# Mutating a nanobody against a DUF333 domain-containing protein

The target is a DUF333 domain-containing protein, possibly just one domain of it: MKKLIVPMLVIVAAATSAFSTNASAKRSSALVPGFIPHNAQGTDCELKNSCSNVNNGIVCRVGQVSTGAQLKIMNDNDECVLTGYKP

The starting nanobody, numbered sequentially rather than by an antibody scheme: EVQLVESGGGLVQPGGSLTLSCAASGFTGDIDYMAWYRQAPGKKRELVAGITSDGDADYMDSVKGRFTISRDNAKNSVYLQMNSLRAEDTAVYYCAAYQYASGRNLKYWGQGTLVTVSS

Folding the sequences together gives this model.
Amino acid sequence: MKKLIVPMLVIVAAATSAFSTNASAKRSSALVPGFIPHNAQGTDCELKNSCSNVNNGIVCRVGQVSTGAQLKIMNDNDECVLTGYKP
Amino acid sequence: EVQLVESGGGLVQPGGSLTLSCAASGFTGDIDYMAWYRQAPGKKRELVAGITSDGDADYMDSVKGRFTISRDNAKNSVYLQMNSLRAEDTAVYYCAAYQYASGRNLKYWGQGTLVTVSS
Repeated sequence: MKKLIVPMLVIVAAATSAFSTNASAKRSSALVPGFIPHNAQGTDCELKNSCSNVNNGIVCRVGQVSTGAQLKIMNDNDECVLTGYKP
Repeated sequence: EVQLVESGGGLVQPGGSLTLSCAASGFTGDIDYMAWYRQAPGKKRELVAGITSDGDADYMDSVKGRFTISRDNAKNSVYLQMNSLRAEDTAVYYCAAYQYASGRNLKYWGQGTLVTVSS
């Protein structure tokens, strides 16, 4: 809270600034592709359905059913190794 | 040669509607997943909506209830119905198609179509 609240501009973050915004800290969720990793390195990725990158307590799965395989999402190096969540 | 061709972009007033279309050609085999991305100037490209070959669709939070993605597998086409448009929806919209083949996730992009929402 203290360090995440940049004084004054949290809610209005990007609205008044022509400079590139610092507002990505307040995204509630982003839709991202969800993958089955076929190797431990996450370099062989099979897209199945979408996931969220925000931890809502429910991991992303094929078909979003409890019996579905867990899906992973990409890191910045295009490796599907990060935990994804139900969108 | 694989191609994705978008159409339907344009200038619209806030509260208005547009339908984006994307026709895929040149694919061998089924397209596993189709999607619409968008990119506003100075922003990263973001996934707006995606749809599986079985018709299961997901949406980014800010467009839920306003946008509807659909696909016609016989035509290899995907559509985005955009209603209740807002200035924040202004962006270049890109069609994407995904195939998993030979141990690789193959991704294809269209050229983009501009949507401008302005009073």

All structures and binding outcomes here are computed predictions, and none comes from an experiment.

## Step 1: Y59F, Y98L and Y100V

Binder Tyr59 in CDR2 grazes target Leu31. In CDR3, Tyr98 rests against target Leu47, while Tyr100 lies against target His38, Cys45 and Glu46 and hydrogen-bonds to Asp44. What happens to binding in the Y59F, Y98L, Y100V variant?

It likely goes down sharply, and the variant cannot be placed reliably on the target. Losing two aromatic rings from CDR3 is a plausible cause, though no single mutation can be blamed. The starting design is kept.

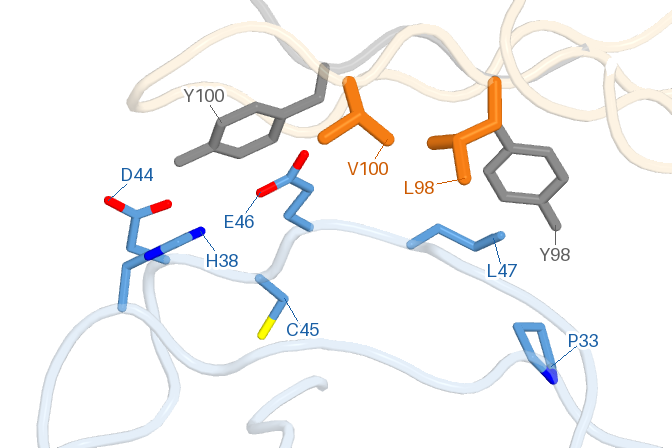
Y100V and Y98L, with old side chains in gray, new ones in orange, and target residues including His38, Asp44 and Leu47 in blue. These views use one predicted model apiece and draw its polar contacts as dashes; only those that persist from model to model count as bonds in the text.

## Step 2: Y59I

Binder Tyr59 makes only a glancing contact with target Leu31. Can you tell whether Y59I improves affinity?

No, predicted affinity drops steeply, leaving no dependable binding arrangement, and Tyr59 stays. So slight a contact does not explain the loss. The flat ring may support the nanobody's own structure in a way that branched isoleucine cannot.

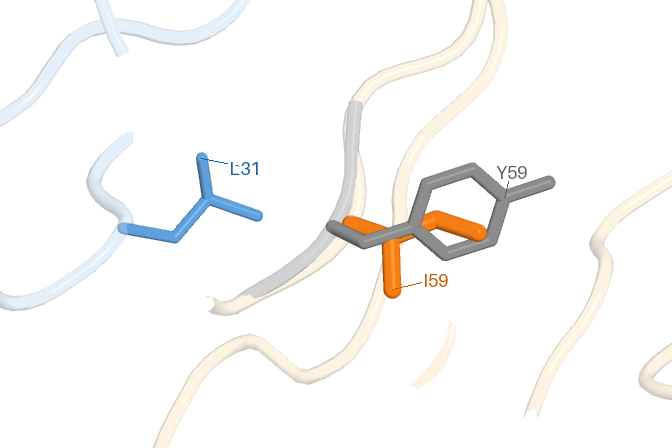
Y59I beside target Leu31.

## Step 3: Y98F, G103A and N105L

In the binder's CDR3, Tyr98 leans on target Leu47, Gly103 brushes target Asp44, and Asn105 just reaches target Phe35, Cys45 and Leu47. How do Y98F, G103A and N105L change binding?

They are predicted to erode it badly, with no clear complex emerging, and are discarded. Together they remove a hydroxyl and an amide and restrict a flexible glycine position. Any of these changes could unsettle the loop.

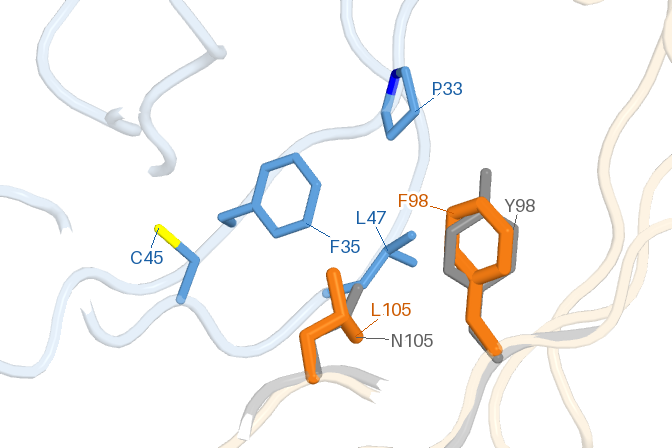
N105L and Y98F near target Pro33, Phe35, Cys45 and Leu47.

## Step 4: N105Q

Binder Asn105 sits at the edge of contact with target Phe35, Cys45 and Leu47. True or false: would the N105Q variant outperform the starting design in binding?

True, it is predicted to outperform it, and it becomes the best design so far. The binder shifts, and Gln105 settles against target Leu47 and hydrogen-bonds to its backbone. Glutamine carries the same amide one carbon farther out, which probably supplies the reach that asparagine lacks.

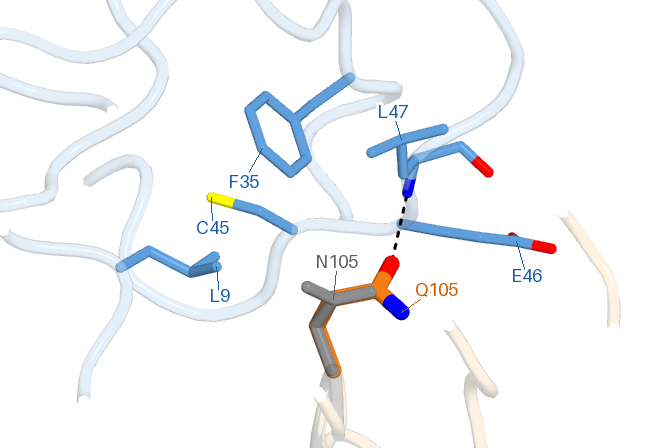
N105Q with target Phe35, Cys45, Glu46 and Leu47.

## Step 5: Y59F

Binder Tyr59 skims target Leu31, and phenylalanine is the same ring without the hydroxyl. What does Y59F do to binding?

It leaves predicted binding about unchanged, so the N105Q design is kept as it is. Although the binder's position shifts, Phe59 still only skims target Leu31. The hydroxyl appears dispensable, which points suspicion in step 1 toward the CDR3 mutations.

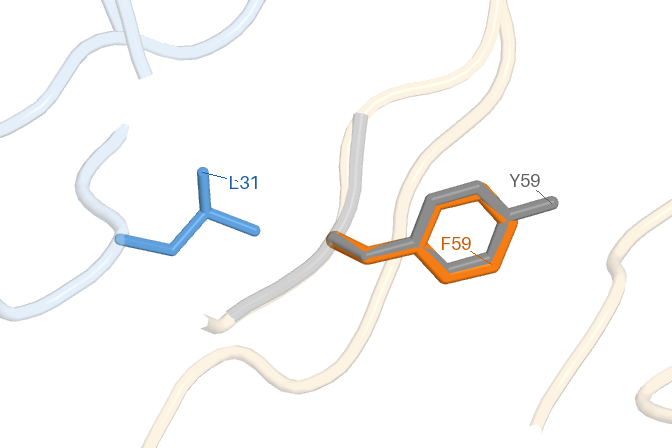
Y59F next to target Leu31.

## Step 6: Y59L

The same binder tyrosine, lightly touching target Leu31, now becomes leucine. How would Y59L change the interaction?

It would be expected to weaken it greatly. No reliable complex is found, and the mutation is dropped. With leucine and isoleucine both failing where phenylalanine is tolerated, position 59 seems to need an aromatic ring, and hydrophobicity alone looks insufficient.

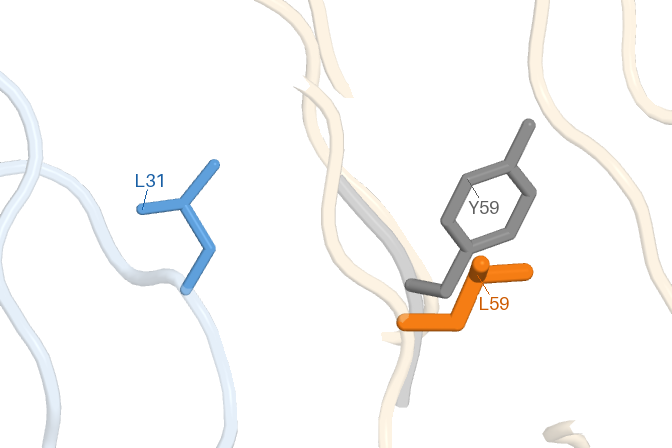
Y59L alongside target Leu31.

## Step 7: Q105L

Binder Gln105 rests on target Leu47 and hydrogen-bonds to its backbone. What happens to binding in the Q105L variant?

It likely goes far down, with no trustworthy placement on the target, so Gln105 stays. Leucine is roughly as bulky, but its side chain cannot form hydrogen bonds. Since even the shorter asparagine supports a modelled complex, a polar amide seems to matter here.

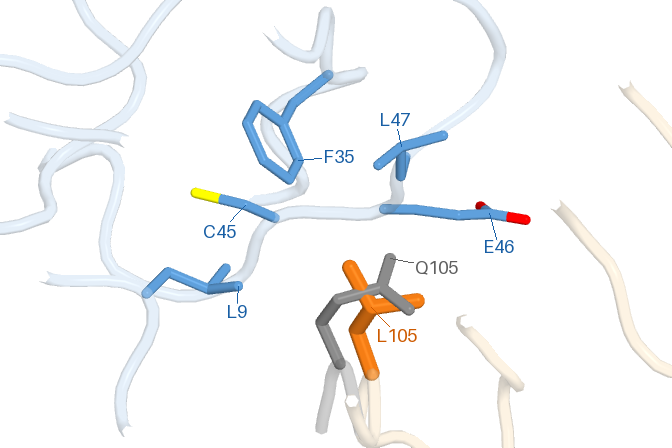
Q105L near target Phe35, Cys45, Glu46 and Leu47.

## Step 8: Y33W, Y100F and Q105N

Binder Tyr33 in CDR1 contacts target Leu47 and Asn49 and hydrogen-bonds to target Ser50. Binder Tyr100 hydrogen-bonds to target Asp44, and binder Gln105 to the backbone of target Leu47. Can you tell whether Y33W, Y100F and Q105N together improve affinity?

No, computed affinity drops heavily, no convincing complex forms, and the set is rejected. Phe100 lacks the hydroxyl needed to bond with target Asp44, and Q105N reverses an earlier gain. Both are plausible costs, but this step cannot separate them from the effect of Trp33.

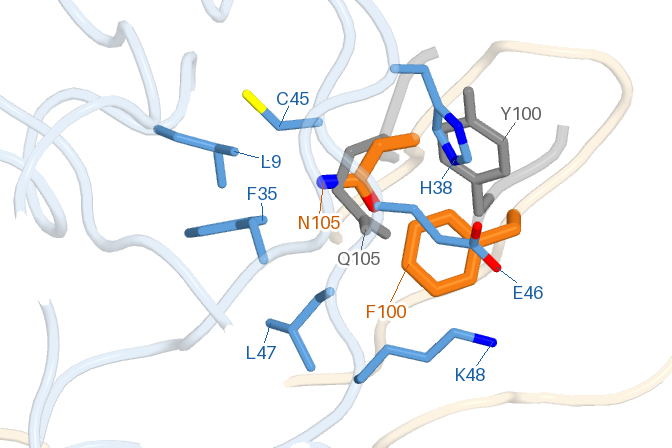
Q105N and Y100F with target residues including His38, Cys45, Glu46 and Leu47.

## Step 9: Y100W, Q105L and L106P

Binder Tyr100 engages target His38 and the stretch from Asp44 to Glu46, and binder Gln105 holds target Leu47. Neighboring Leu106 in CDR3 has no consistent target contact. True or false: would the Y100W, Q105L, L106P variant outperform the best design so far?

False, it is predicted to underperform by a wide margin, without a definite binding mode, and is set aside. Q105L is already damaging alone. The larger ring and the backbone constraint of proline may add to that, but their shares are unknown.

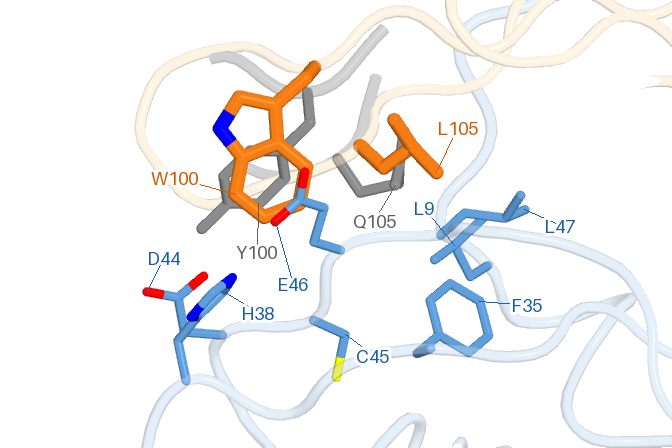
Y100W and Q105L beside target residues including Phe35, His38, Asp44 and Leu47.

## Step 10: Y33W, D56S and D58S

Binder Tyr33 touches target Leu47, Asn49 and Ser50. In CDR2, Asp56 grazes target Gly63, and Asp58 sits against target Ser50 and Pro87. What do Y33W, D56S and D58S do to binding?

They leave predicted binding roughly unchanged and are not carried forward. The binder repositions, with Trp33 against target Leu47, Ser58 against target Leu31 and Ser56 making no lasting contact. Binder Tyr98 also picks up target Phe35. A tie after so much rearrangement could mean that gains and losses cancel.

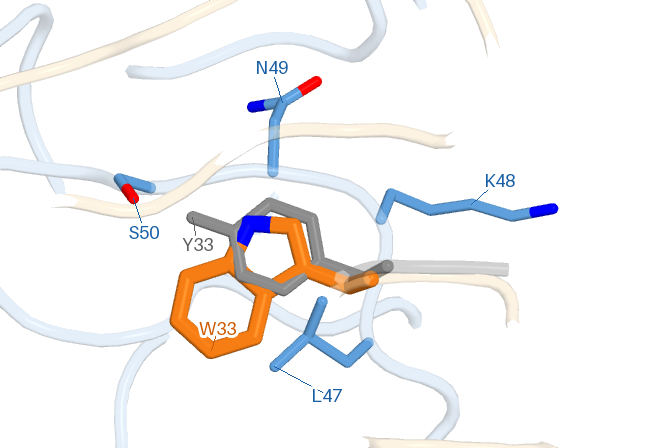
Y33W with target Leu47, Lys48, Asn49 and Ser50.

## Step 11: Y33I

Binder Tyr33 lies against target Leu47 and Asn49 and hydrogen-bonds to target Ser50. How would Y33I change the interaction?

It would weaken it severely in the prediction, which finds no secure fit, so the mutation is dropped. Isoleucine is shorter and has neither a flat face nor a polar group. It probably cannot cover this target strand as an aromatic side chain does.

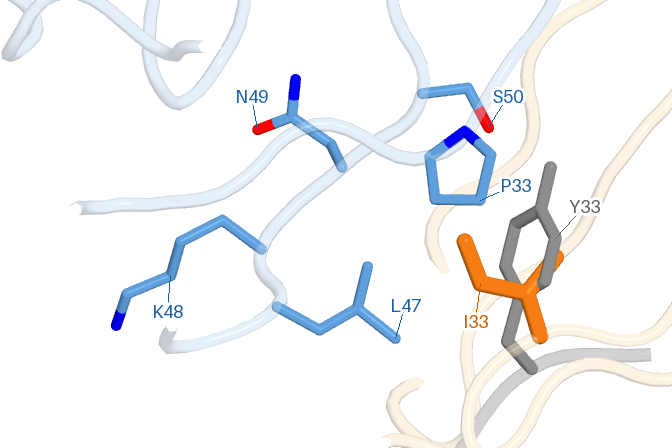
Y33I near target Pro33, Leu47, Asn49 and Ser50.

## Step 12: D58S

Binder Asp58 nestles against target Ser50 and Pro87. Briefly, how does D58S alone change binding?

It erodes predicted binding sharply, leaving the binder's position uncertain, and Asp58 stays. The smaller, uncharged serine may fit this spot poorly. Yet the same mutation is part of the tie in step 10, which suggests that Y33W, D56S or both compensate for it there.

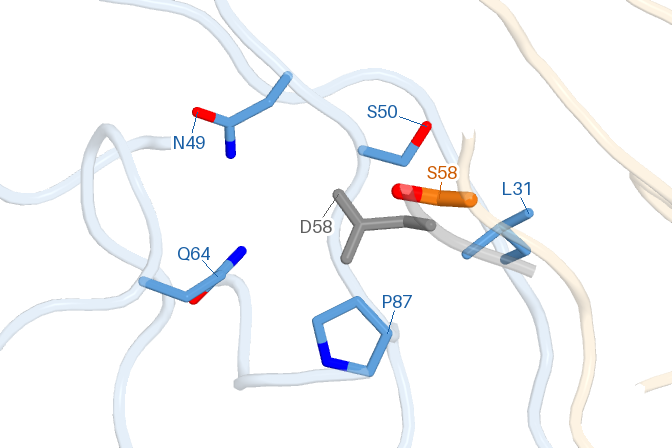
D58S among target Leu31, Asn49, Ser50, Gln64 and Pro87.

## Step 13: G103H

Gly103 in the binder's CDR3 makes faint contact with target Asp44. What happens to binding in the G103H variant?

It likely falls a long way, with no well-defined complex, and glycine is retained. Histidine might seem a good partner for an aspartate, but the ring may not fit, or the loop may need a backbone shape that glycine adopts most easily. The contacts do not settle the matter.

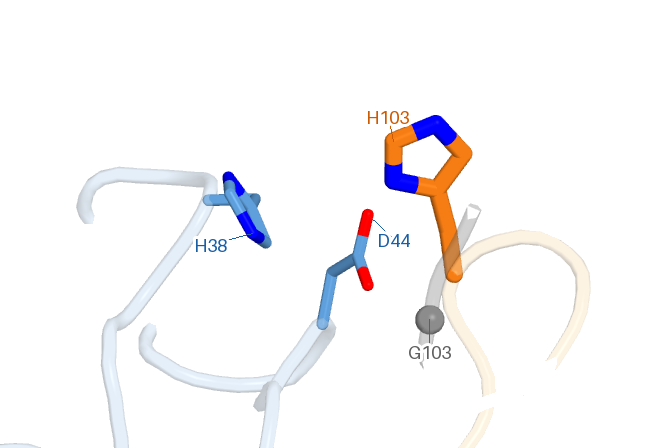
G103H beside target His38 and Asp44.

## Step 14: D58K

Binder Asp58 carries a negative charge next to target Ser50 and Pro87. Can you tell whether reversing it with D58K improves affinity?

No, modelled affinity drops greatly, no credible arrangement is found, and Asp58 remains. Neither of those target side chains offers lysine a charged partner, and lysine may also be too long for the space. Charge and size change together, so either could be responsible.

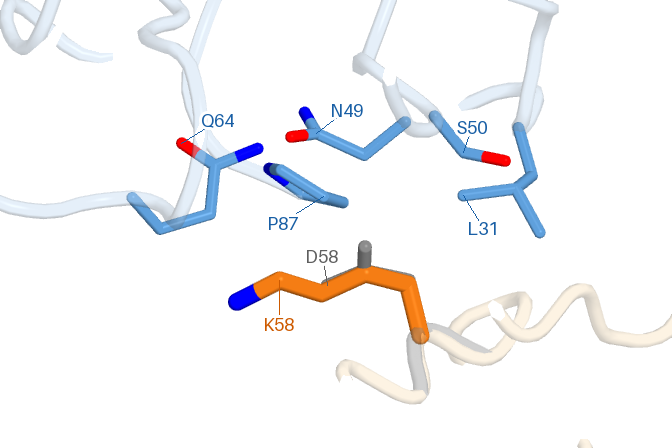
D58K with target Leu31, Asn49, Ser50, Gln64 and Pro87.

## Step 15: Y33I, D58G and Y100K

Binder Tyr33 meets target Leu47, Asn49 and Ser50, and binder Asp58 meets target Ser50 and Pro87. Binder Tyr100 covers target His38 and Asp44 through Glu46. In short, how do Y33I, D58G and Y100K change binding?

They are expected to erode it severely, and the variant, which finds no settled position, is discarded. Y33I is very harmful by itself, so this result says little about glycine at 58 or lysine at 100.

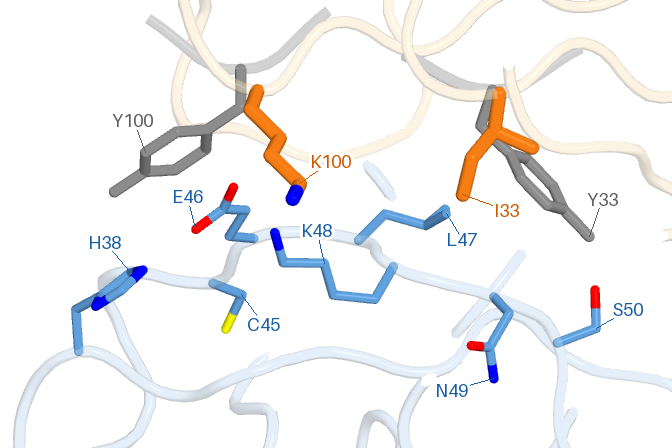
Y100K and Y33I near target residues including His38, Glu46, Leu47 and Ser50.

## Step 16: Y33W

Binder Tyr33 rests on target Leu47 and Asn49, with a hydrogen bond to target Ser50. True or false: would Y33W alone outperform the best design so far?

True, it is predicted to bind better, and Trp33 joins Gln105 in the best design so far. The binder shifts: Trp33 keeps target Leu47 but gives up the other two contacts, while binder Tyr98 gains target Phe35. The broader ring may favor hydrophobic packing that outweighs the lost hydrogen bond. In hindsight, its companion mutations probably mask this benefit in steps 8 and 10.

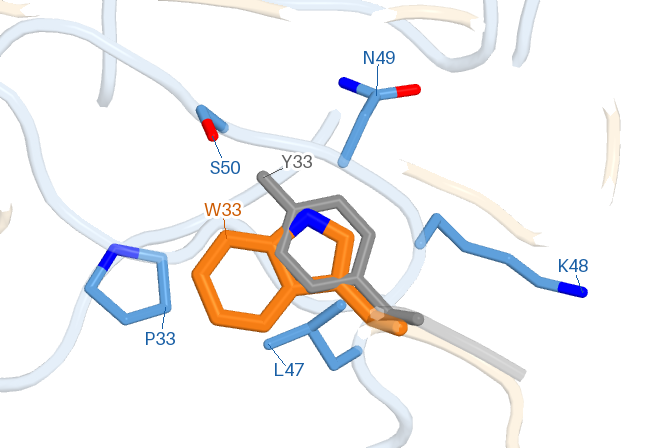
Y33W beside target Pro33, Leu47, Asn49 and Ser50.

## Step 17: D58E

Binder Asp58 now fits against target Leu31 as well as Ser50 and Pro87. What does D58E do to binding?

It greatly impairs predicted binding, leaving no reliable complex, and is not kept. Glutamate preserves the charge and adds just one carbon, so charge alone is evidently insufficient. Taken with serine and lysine, this suggests that aspartate's particular length and shape suit the site.

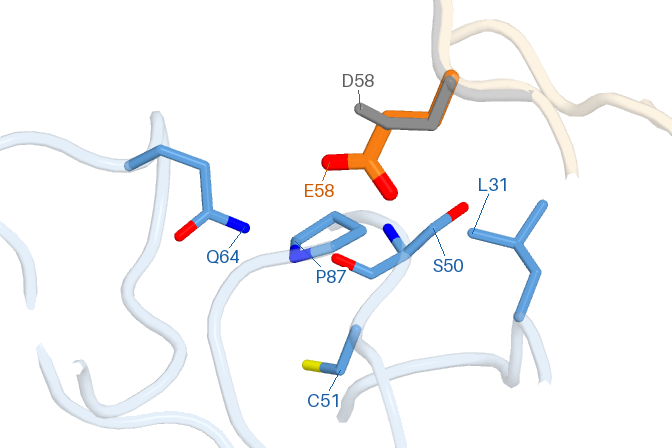
D58E among target Leu31, Ser50, Cys51, Gln64 and Pro87.

## Step 18: D30S, G50S and S102G

Binder Asp30 in CDR1, Gly50 in CDR2 and Ser102 in CDR3 all lack a persistent target contact. How would D30S, G50S and S102G change the interaction?

They would be expected to strengthen it, and all three are carried forward. The binder moves, and both its new Ser50 and its Trp33 hydrogen-bond to the target's Ser50. Binder Ser30 and Gly102 still make no consistent contact. Adding a small hydroxyl within reach of the target strand is an appealing explanation, but none of the three mutations is tested alone.

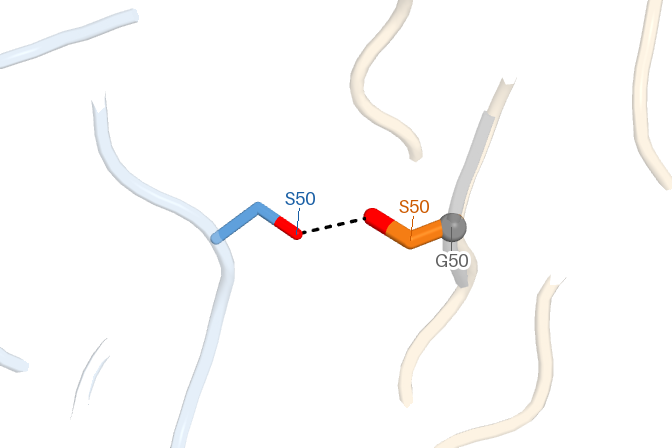
The binder's G50S next to the target's Ser50.

## What this target wants from a binder

The best design overall carries D30S, Y33W, G50S, S102G and N105Q, and it is predicted to bind far better than the starting nanobody.

Its sequence is: EVQLVESGGGLVQPGGSLTLSCAASGFTGSIDWMAWYRQAPGKKRELVASITSDGDADYMDSVKGRFTISRDNAKNSVYLQMNSLRAEDTAVYYCAAYQYAGGRQLKYWGQGTLVTVSS

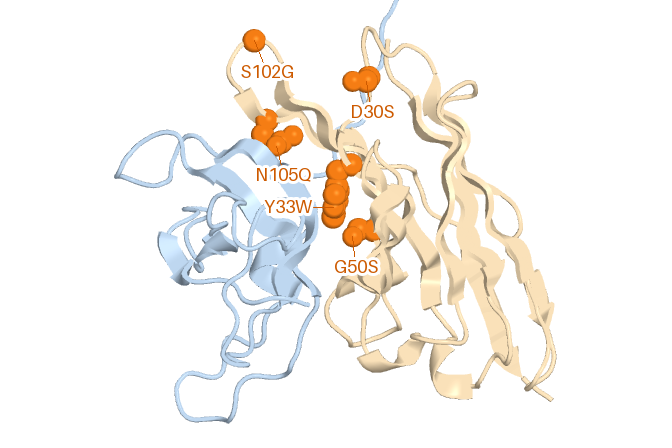
The whole final complex, with the target in pale blue, the binder in pale orange and side chains that differ from the start as orange spheres.

The predictions favor a binder that covers the target strand from Cys45 to Ser50 with aromatic rings and well-placed hydrogen bonds. Target Leu47 is central: binder Trp33 and Tyr98 press against it, while Gln105 bonds to its backbone. Single mutations support a large aromatic side chain at 33 and a long amide at 105.

At one end of that strand, binder Tyr100 lies against target His38, Cys45 and Glu46 and bonds to Asp44. Keeping both Tyr98 and Tyr100 looks prudent, although their replacements are tested only in combinations. At the other end, small polar side chains are favored: binder Ser50 bonds to target Ser50, binder Thr52 meets target Asn49, and binder Asp58 fits against target Leu31, Ser50 and Pro87. The binder's own Leu47, in the framework, adds hydrophobic contact with target Leu31 and Val32.

The predictions argue against isoleucine at binder position 33, leucine at 105, histidine at 103, and serine, lysine or glutamate at 58. They also favor an aromatic ring over a branched side chain at 59, where a residue that hardly meets the target still seems to matter a great deal.